# Designing a minibinder for a fimbrial chaperone

The target is a fimbrial chaperone protein from Gammaproteobacteria.

Target sequence: MNVQQMAMSLFSIFGGKQFCKYCNNGNKRVYPSDQPYVNVQLNNVGDVPALMQAWIDMGDPDASPEQINAPFLITPPIARIEGNKGQTLRLTYTGEPLPSDRESIFYLNVMDIPPNPKDKSKNYLQIALRSRIKLFFRPITLSMPLEAAFQQVKWKIVGKQVVAENPTPYYITYSNIELLQGKNNVTLPRAGMVAPFSQASFNVNHSLKQVKNINWTVINDYGGRQTGTSPLQ

Starting binder: DDLEIDLYIKLNFKDKDEKEVAEEVKKQFLDKFGDYEEFEIKVKNKGDKVEIFVKFFVNGVNIRFKFTIESDDDE

Co-folded model of the target and the binder:
């Protein structure tokens, strides 16, 4: 095996496959506060057994699983998943107090642990893959539904930044933000997430003129995209 | 769209200098992904190993690579 062969193997991962090897339900990122647990379905789409480790982190992707004090348990935290078979993870909120007036964010990690090389005296390549998705803890006491929250975000432009002010108790994830300049609309190079009762700024790579409206696309609870338009404030 | 993918890659080449392997990895990834948004690459020499960190953003996914390149028997 040489470096070019290794590079070609890694590049095939980005050919539109394997990004969500363990994401069967795709959109299970919400934990309602009244649920004793939620399930996450993992599927091994390969033909050989895979060893999986799962854990929840609190925002530091480099934190060691042993050092994380998130208020969740995962059952099982480690599993061998046979080729073309699945494993259900049970996520259980342990009851440590969280704010009742807003969503809290956590991150579910699923790592595919590679086998040890059979012969360490030869050249070898080991690849561990980690998928990290957002997990929202959602109090059932929130009076506003998420869909109503999308329209309540206030938008303004400050210099070369678009500012989203989120007065709602939800995390709002934008997949697209487009500034309407009459005939020459500007799509932001990167959208992102705005925390509850917070604001976020998004850089614009273009000169802006008389922008009056913003077209936004959000990710809903079902993983679908929803669009809307809001005025600048 | 909020997916983060991390790849942790260990390379062990018995008869090659790990710095030479690291330069080829850097070249291949720069050639393939250098035009992607938020592309960054860092190389850290750690004595008998070299670590390479690559990150970029594509199709709503944050991608990170951490390479650990070692050579046990090169001298």
């Amino acid at each position: 095996m040489n470096v070019q062969q290794m590079a070609m193997s890694l590049f095939s991962i980005f050919g539109g496959k394997q990004f969500c090897k363990y994401c069967n339900n795709g959109n299970k990122r919400v934990y309602p506060s009244d649920q004793p647990y939620v399930n996450v379905q993992l599927n091994n789409v390969g033909d050989v057994p895979a060893l999986m480790q799962a854990w929840i982190d609190m925002g530091d992707p480099d934190a060691s699983p042993e050092q994380i004090n998130a208020p969740f348990l995962i059952t099982p935290p480690i599993a061998r998943i046979e080729g073309n078979k699945g494993q259900t993870l049970r996520l259980t909120y342990t009851g440590e107090p969280l704010p009742s007036d807003r969503e809290s964010i956590f991150y579910l990690n699923v790592m595919d642990i590679p086998p040890n090389p059979k012969d360490k005296s030869k050249n070898y390549l080991q690849i561990a893959l980690r998928s990290r998705i957002k997990l929202f803890f959602r109090p059932i006491t929130l009076s506003m539904p998420l869909e109503a929250a999308f329209q309540q975000v206030k938008w303004k432009i400050v210099g070369k930044q678009v500012v989203a002010e989120n007065p709602t108790p939800y995390y709002i994830t934008y997949s697209n933000i487009e500034l309407l300049q009459g005939k020459n609309n500007v799509t932001l190079p990167r959208a992102g997430m705005v925390a509850p009762f917070s604001q976020a700024s998004f850089n614009v790579n273009h000169s802006l003129k008389q922008v009056k409206n913003i077209n936004w696309t959000v990710i809903n609870d079902y993983g679908g995209r929803q669009t809307g338009t809001s005025p600048l404030q | 769209d909020d997916l983060e993918i991390d790849l942790y890659i260990k390379l062990n080449f018995k008869d090659k200098d790990e710095k030479e392997v690291a330069e080829e990895v850097k070249k291949q990834f720069l050639d393939k992904f250098g035009d992607y948004e938020e592309f960054e690459i860092k190389v850290k020499n750690k004595g008998d190993k070299v670590e390479i960190f690559v990150k970029f953003f594509v199709n709503g996914v944050n991608i990170r690579f951490k390479f650990t390149i070692e050579s046990d028997d090169d001298e």

Every structure and outcome here comes from computer prediction, and none has been measured in an experiment.

## Design 1

Does L3Q+Y8D+K14W improve or worsen predicted binding? The binder's Leu3 grazes the target's Arg132 and Ile133, Tyr8 rests against Met111, Ala128 and Arg130, and Lys14 meets the Lys120–Asn123 loop.

It worsens it greatly. Gln3 makes little contact and Trp14 stays against the loop, but Asp8 keeps only a backbone hydrogen bond. The lost tyrosine packing is a plausible cause.

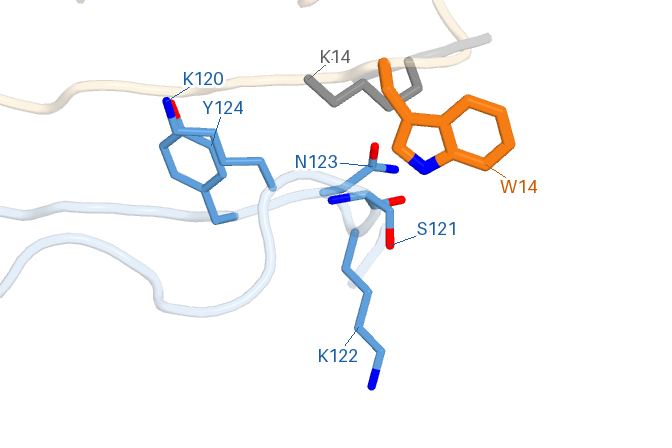
K14W beside target residues Lys120 to Tyr124, with the old side chain gray, the new one orange and the target blue. Dashes in these pictures mark polar contacts in a single prediction; the text counts only contacts that most of the models share.

## Design 2

Is E4I+E24Q+E37I likely to strengthen binding? The binder's Glu4 forms a salt bridge with the target's Arg132, helical Glu24 touches Val3, and Glu37 brushes Pro189.

No, it probably weakens it severely. No reliable complex is predicted. Isoleucine cannot form the salt bridge, though any of the substitutions could be responsible.

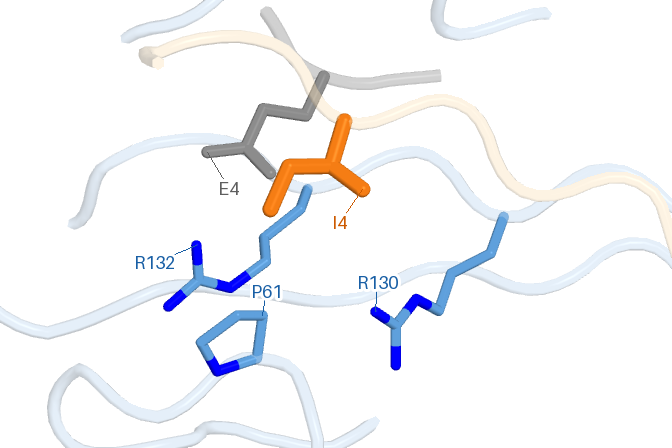
E4I with target Pro61, Arg130 and Arg132.

## Design 3

What would you expect from F57L? Phe57, in the binder's third strand, lies against the target's Arg190.

Probably much weaker binding. The binder's placement becomes uncertain. An aromatic face can stack against arginine in a way leucine cannot, which may be why.

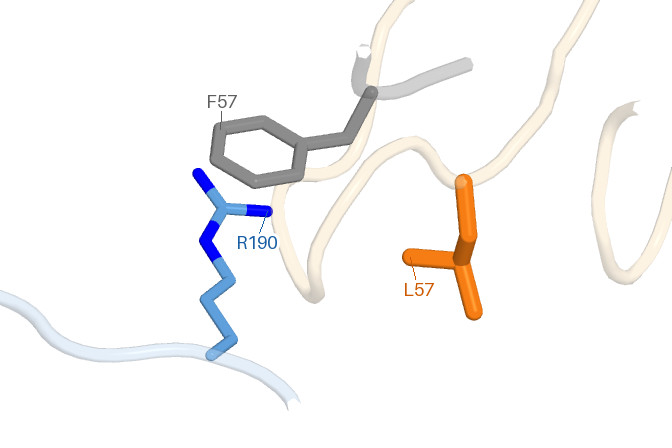
F57L laid onto the earlier pose, beside target Arg190.

## Design 4

Is D6T harmful or helpful? Asp6, in the binder's first strand, holds the target's Arg130 through a backbone hydrogen bond and a salt bridge.

Helpful, the prediction says, and this becomes the best design so far. Thr6 gives up the salt bridge but keeps the backbone bond and packing. Elsewhere, the binder's Lys66 pairs with the target's Asp62, while Asn62 loses its bond to Arg190. Threonine's preference for strands may steady the backbone pairing.

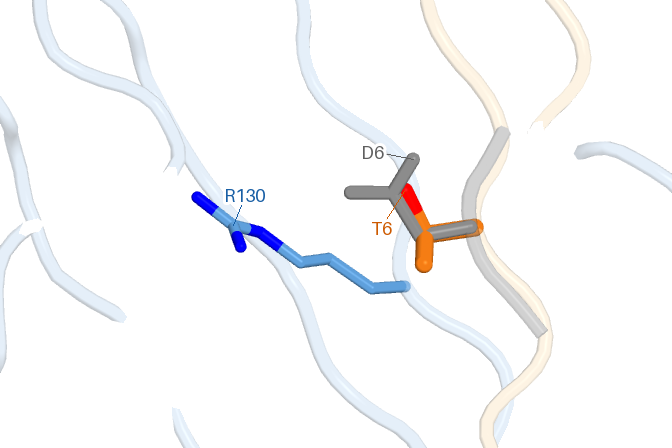
D6T beside target Arg130.

## Design 5

Would Y8H+L11I+E75D be an upgrade? The binder's Tyr8 now also hydrogen-bonds to the target's Arg130, Leu11 touches Met6 and Leu125, and Glu75 has no lasting contact.

No, a large predicted downgrade. His8 retains only its backbone bond, Ile11 loses Met6, and Asp75 stays free. Thinner packing along the first strand is the likely cost.

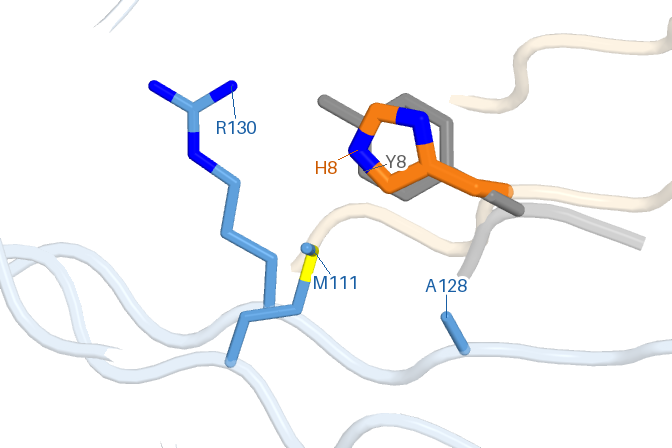
Y8H with target Met111, Ala128 and Arg130.

## Design 6

Does V58L change predicted binding? Val58, in the binder's third strand, only just reaches the target's Phe14.

It looks neutral, so valine stays. Leucine makes fuller contact with Phe14, but other binder residues already cover that ring, perhaps leaving little to gain.

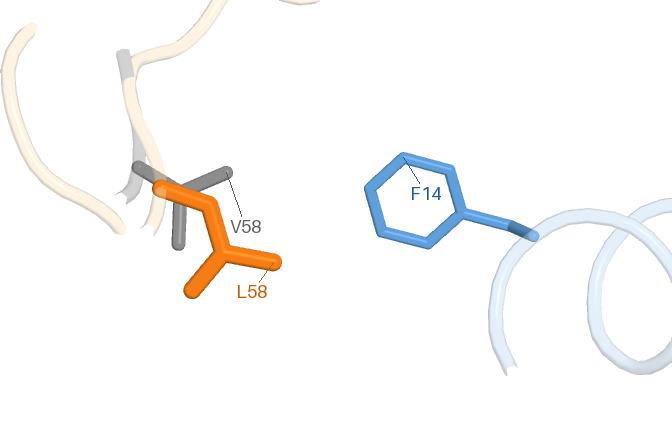
V58L beside target Phe14.

## Design 7

Is D2H+R64A+E75I likely to strengthen binding? The binder's Asp2 and Arg64 form salt bridges with the target's Lys134 and Asp62, respectively, while Glu75 is free.

No, it probably weakens it greatly. His2 finds new neighbors, including Phe136 and Ile219, but both bridges vanish and Ile75 adds no contact. The binder shifts and loses some first-strand packing, suggesting that those charge pairs help position it.

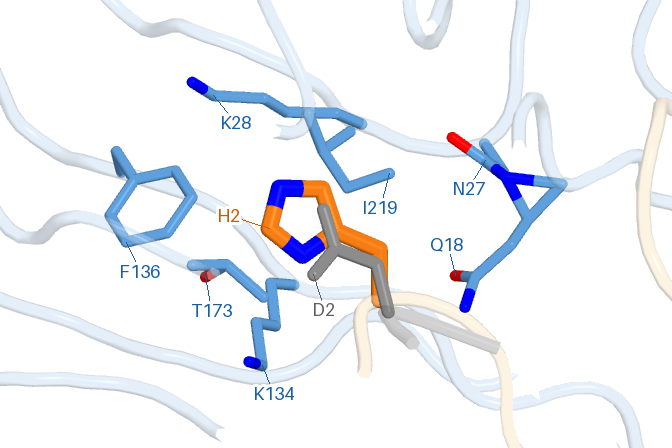
D2H among target residues including Asn27, Lys134, Phe136 and Ile219.

## Design 8

What should L3R+E4F+T6V do to binding? The binder's Leu3 skims the target's Arg132 and Ile133, Glu4 pairs with Arg132, and Thr6 lies against Arg130.

Probably weaken it drastically. The complex cannot be modelled reliably. Removing an acid and adding an arginine near the target's arginines may be unfavorable.

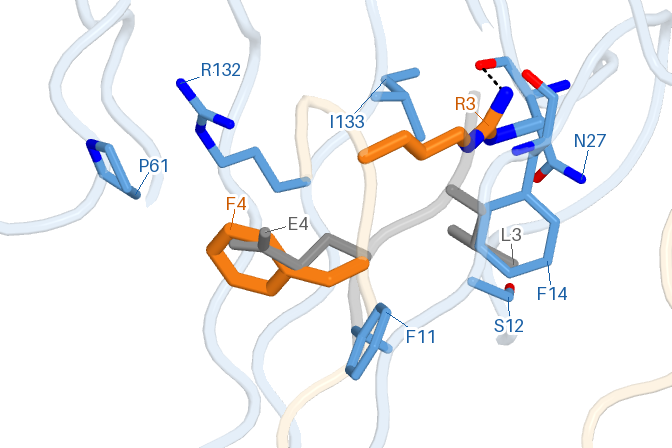
E4F and L3R with target residues including Asn27, Arg132 and Ile133.

## Design 9

Is L11M+N12F+F67I harmful or helpful? The binder's Leu11 touches the target's Met6 and Leu125, Asn12 pairs with Tyr124, and Phe67 contacts Leu10.

Helpful in the model, and all three join D6T in the best design so far. Met11 keeps leucine's partners, Phe12 adds Lys122, and Ile67 lets go of Leu10. The binder's Lys10 and Asn62 gain hydrogen bonds to Tyr124 and Arg190, while Lys14 loses some loop contacts. The strand may fit better, but no single substitution can be credited.

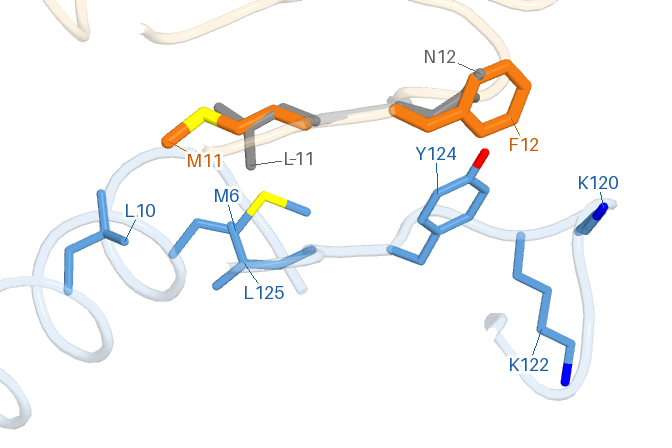
N12F and L11M with target residues including Met6, Lys122, Tyr124 and Leu125.

## Design 10

Would swapping in E40K be an upgrade? Glu40, in the binder's second strand, has no stable contact with the target.

No, more of a wash in the prediction, and it is not kept. Lysine makes no stable contact either, which probably explains why reversing the charge matters little.

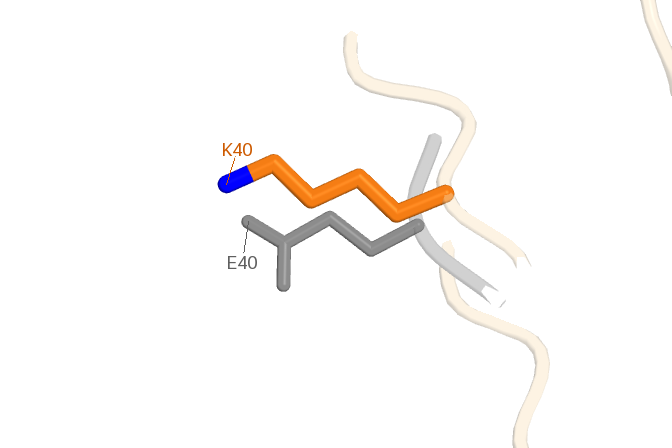
E40K, with no target residue close enough to draw.

## Design 11

Does F12V improve or worsen predicted binding? The binder's Phe12 lies against the target's Lys122 and Tyr124 and shares a backbone bond with the latter.

Neither, so phenylalanine stays. Val12 loses Lys122 but keeps both interactions with Tyr124, and the binder's Lys14 settles against Ser121 and Lys122. An aromatic ring seems unnecessary here.

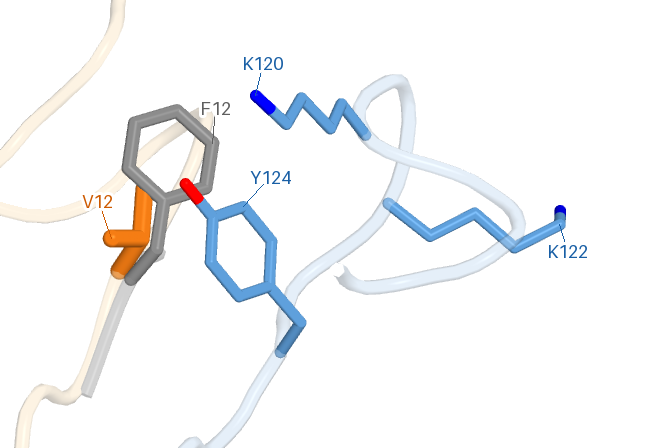
F12V with target Lys120, Lys122 and Tyr124.

## Design 12

Is Y8M likely to strengthen binding? The binder's Tyr8 covers the target's Met111, Ala128 and Arg130 and hydrogen-bonds to that arginine.

No, it probably weakens it. Methionine preserves the packing partners and backbone bond, but loses the hydrogen bond to Arg130. The binder's Asp1 also loses its bridge to Arg225. Tyrosine's ring and hydroxyl seem to offer more than hydrophobic bulk, consistent with Designs 1 and 5.

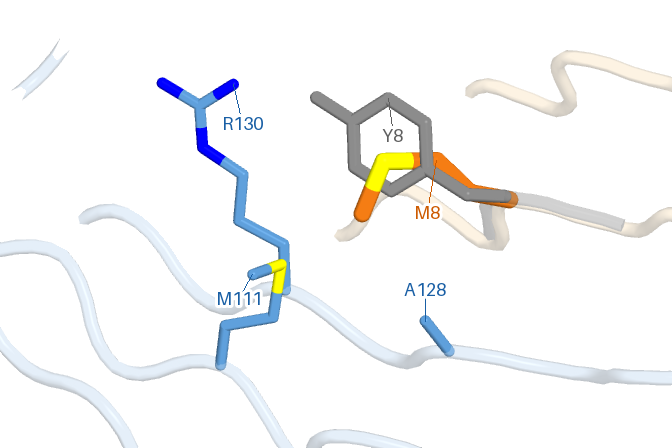
Y8M with target Met111, Ala128 and Arg130.

## Design 13

What, if anything, would K10R do to binding? The binder's Lys10 leans on and hydrogen-bonds to the target's Tyr124, while its backbone pairs with Gln126.

Probably nothing, and lysine stays. Arginine loses the packing but keeps both hydrogen bonds, so either long, basic side chain appears to serve.

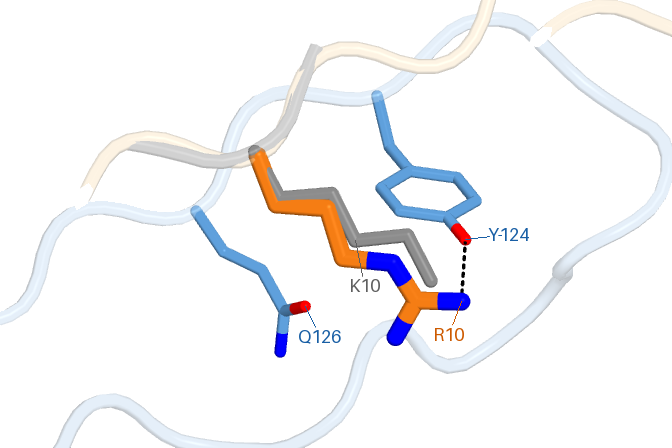
K10R beside target Tyr124 and Gln126.

## Design 14

Is I63L harmful or helpful? Ile63, in the binder's fourth strand, sits against the target's Phe14.

Neither, by the prediction, so it is set aside. Leucine keeps that contact, suggesting that hydrophobic size matters more here than branching.

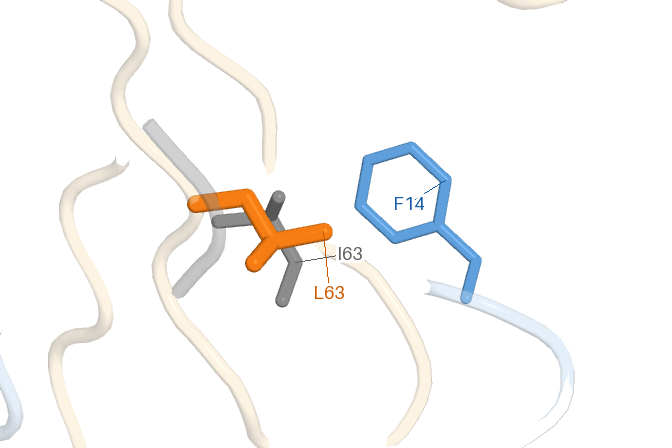
I63L beside target Phe14.

## Design 15

Suppose T6W+Y8T+R64H were swapped in: is that an upgrade? The binder's Thr6 and Tyr8 both meet the target's Arg130, Tyr8 also covers Met111 and Ala128, and Arg64 pairs with Asp62.

No, a predicted downgrade. Trp6 reaches Pro61, but Thr8 keeps only its backbone bond and His64 loses the salt bridge. Those losses probably outweigh the added packing.

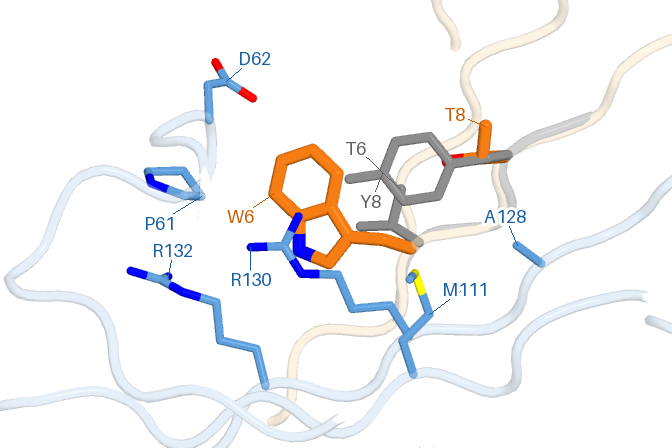
T6W and Y8T with target residues including Pro61, Met111, Ala128 and Arg130.

## Design 16

Does V21P+E38N+F65R improve or worsen predicted binding? The binder's helical Val21 touches the target's Val3, Glu38 forms a salt bridge with Arg190, and Phe65 meets Phe14.

It worsens it sharply. All three positions lose contact and the binder shifts. Each substitution could contribute: proline disrupts helices, asparagine lacks the charge, and arginine suits a hydrophobic patch poorly.

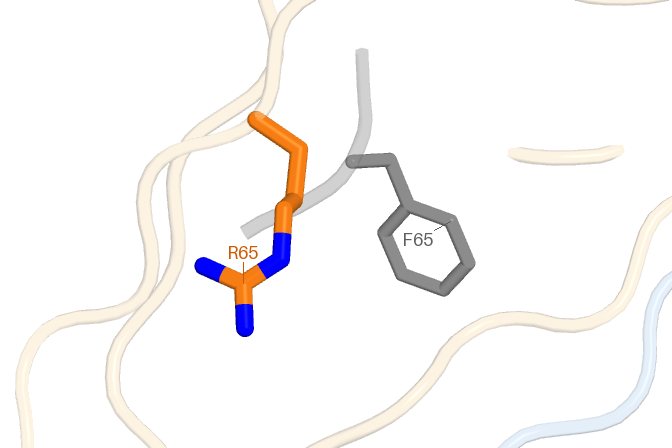
F65R, with the old binder laid onto the new pose and no target residue close enough to draw.

## Design 17

Is V21L+K32R+E38Q likely to strengthen binding? In the binder's helix, Val21 and Lys32 touch the target's Val3 and Phe11, while Glu38, in a loop, pairs with Arg190.

No, it probably weakens it greatly. Arg32 keeps Phe11, but Leu21 loses Val3 and Gln38 touches Arg190 without a salt bridge. As in Design 16, positions 21 and 38 change together, so their effects cannot be separated.

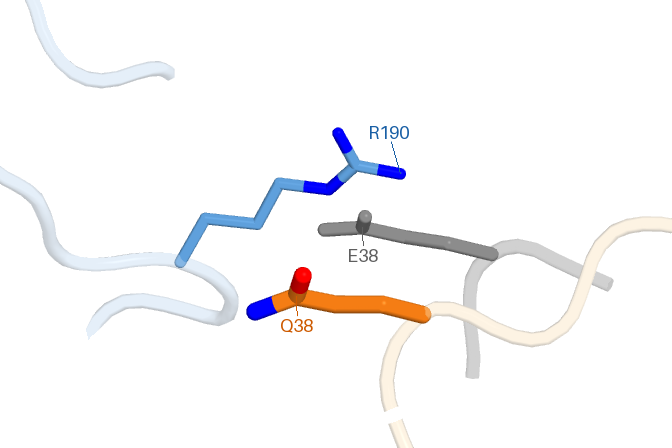
E38Q beside target Arg190.

## Design 18

What would you expect E4Y to do? The binder's Glu4 engages the target's Arg132 through packing, a salt bridge and a backbone bond.

Probably weaken binding a great deal. Tyr4 keeps only the backbone bond, and the binder's Asp1 loses its bridge to Arg225. This lone substitution suggests that the acid anchors this end of the strand, which also fits Designs 2 and 8.

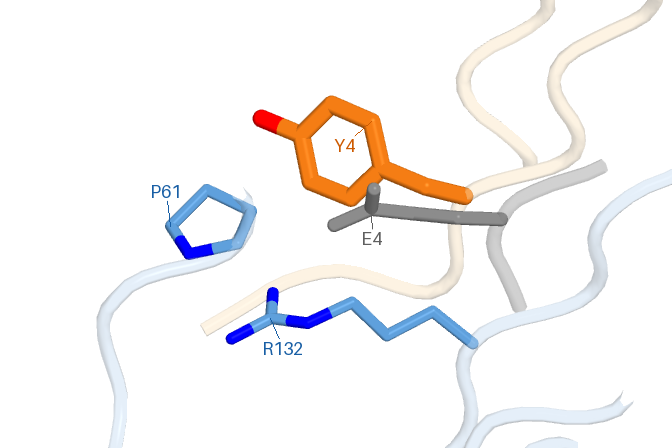
E4Y with target Pro61 and Arg132.

## What the predictions favor

The best overall is Design 9, carrying D6T+L11M+N12F+F67I. Its interface is confidently modelled, and its predicted binding is far better than the starting binder's.

Final binder: DDLEITLYIKMFFKDKDEKEVAEEVKKQFLDKFGDYEEFEIKVKNKGDKVEIFVKFFVNGVNIRFKITIESDDDE

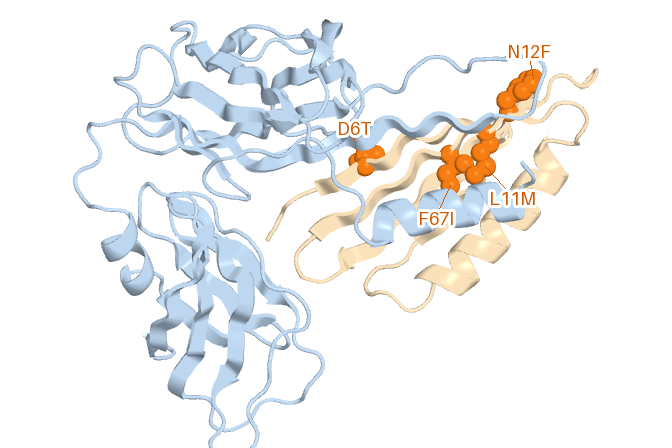
The final complex, with the target pale blue, the binder pale orange and side chains that differ from the start as orange spheres.

The predictions favor a binder strand that pairs with the target's backbone from Tyr124 to Arg132. Along it, they prefer glutamate at binder position 4, threonine over aspartate at 6, and tyrosine at 8. Position 10 accepts lysine or arginine, and 12 accepts phenylalanine or valine.

The target's helix is met by largely hydrophobic side chains: the binder's Ile9, Met11, Phe13, Val21, Phe29, Phe33, Ile63 and Phe65. At the target's Arg190, phenylalanine is favored over leucine at binder position 57. The charges of the binder's Asp2, Glu38 and Arg64 also look worth keeping, though they change only alongside other substitutions.

Avoid replacing the binder's Glu4, Tyr8 or Phe57, since a single substitution at each lowers predicted binding. Proline in the helix and charge against the target's Phe14 also look risky, on less direct evidence.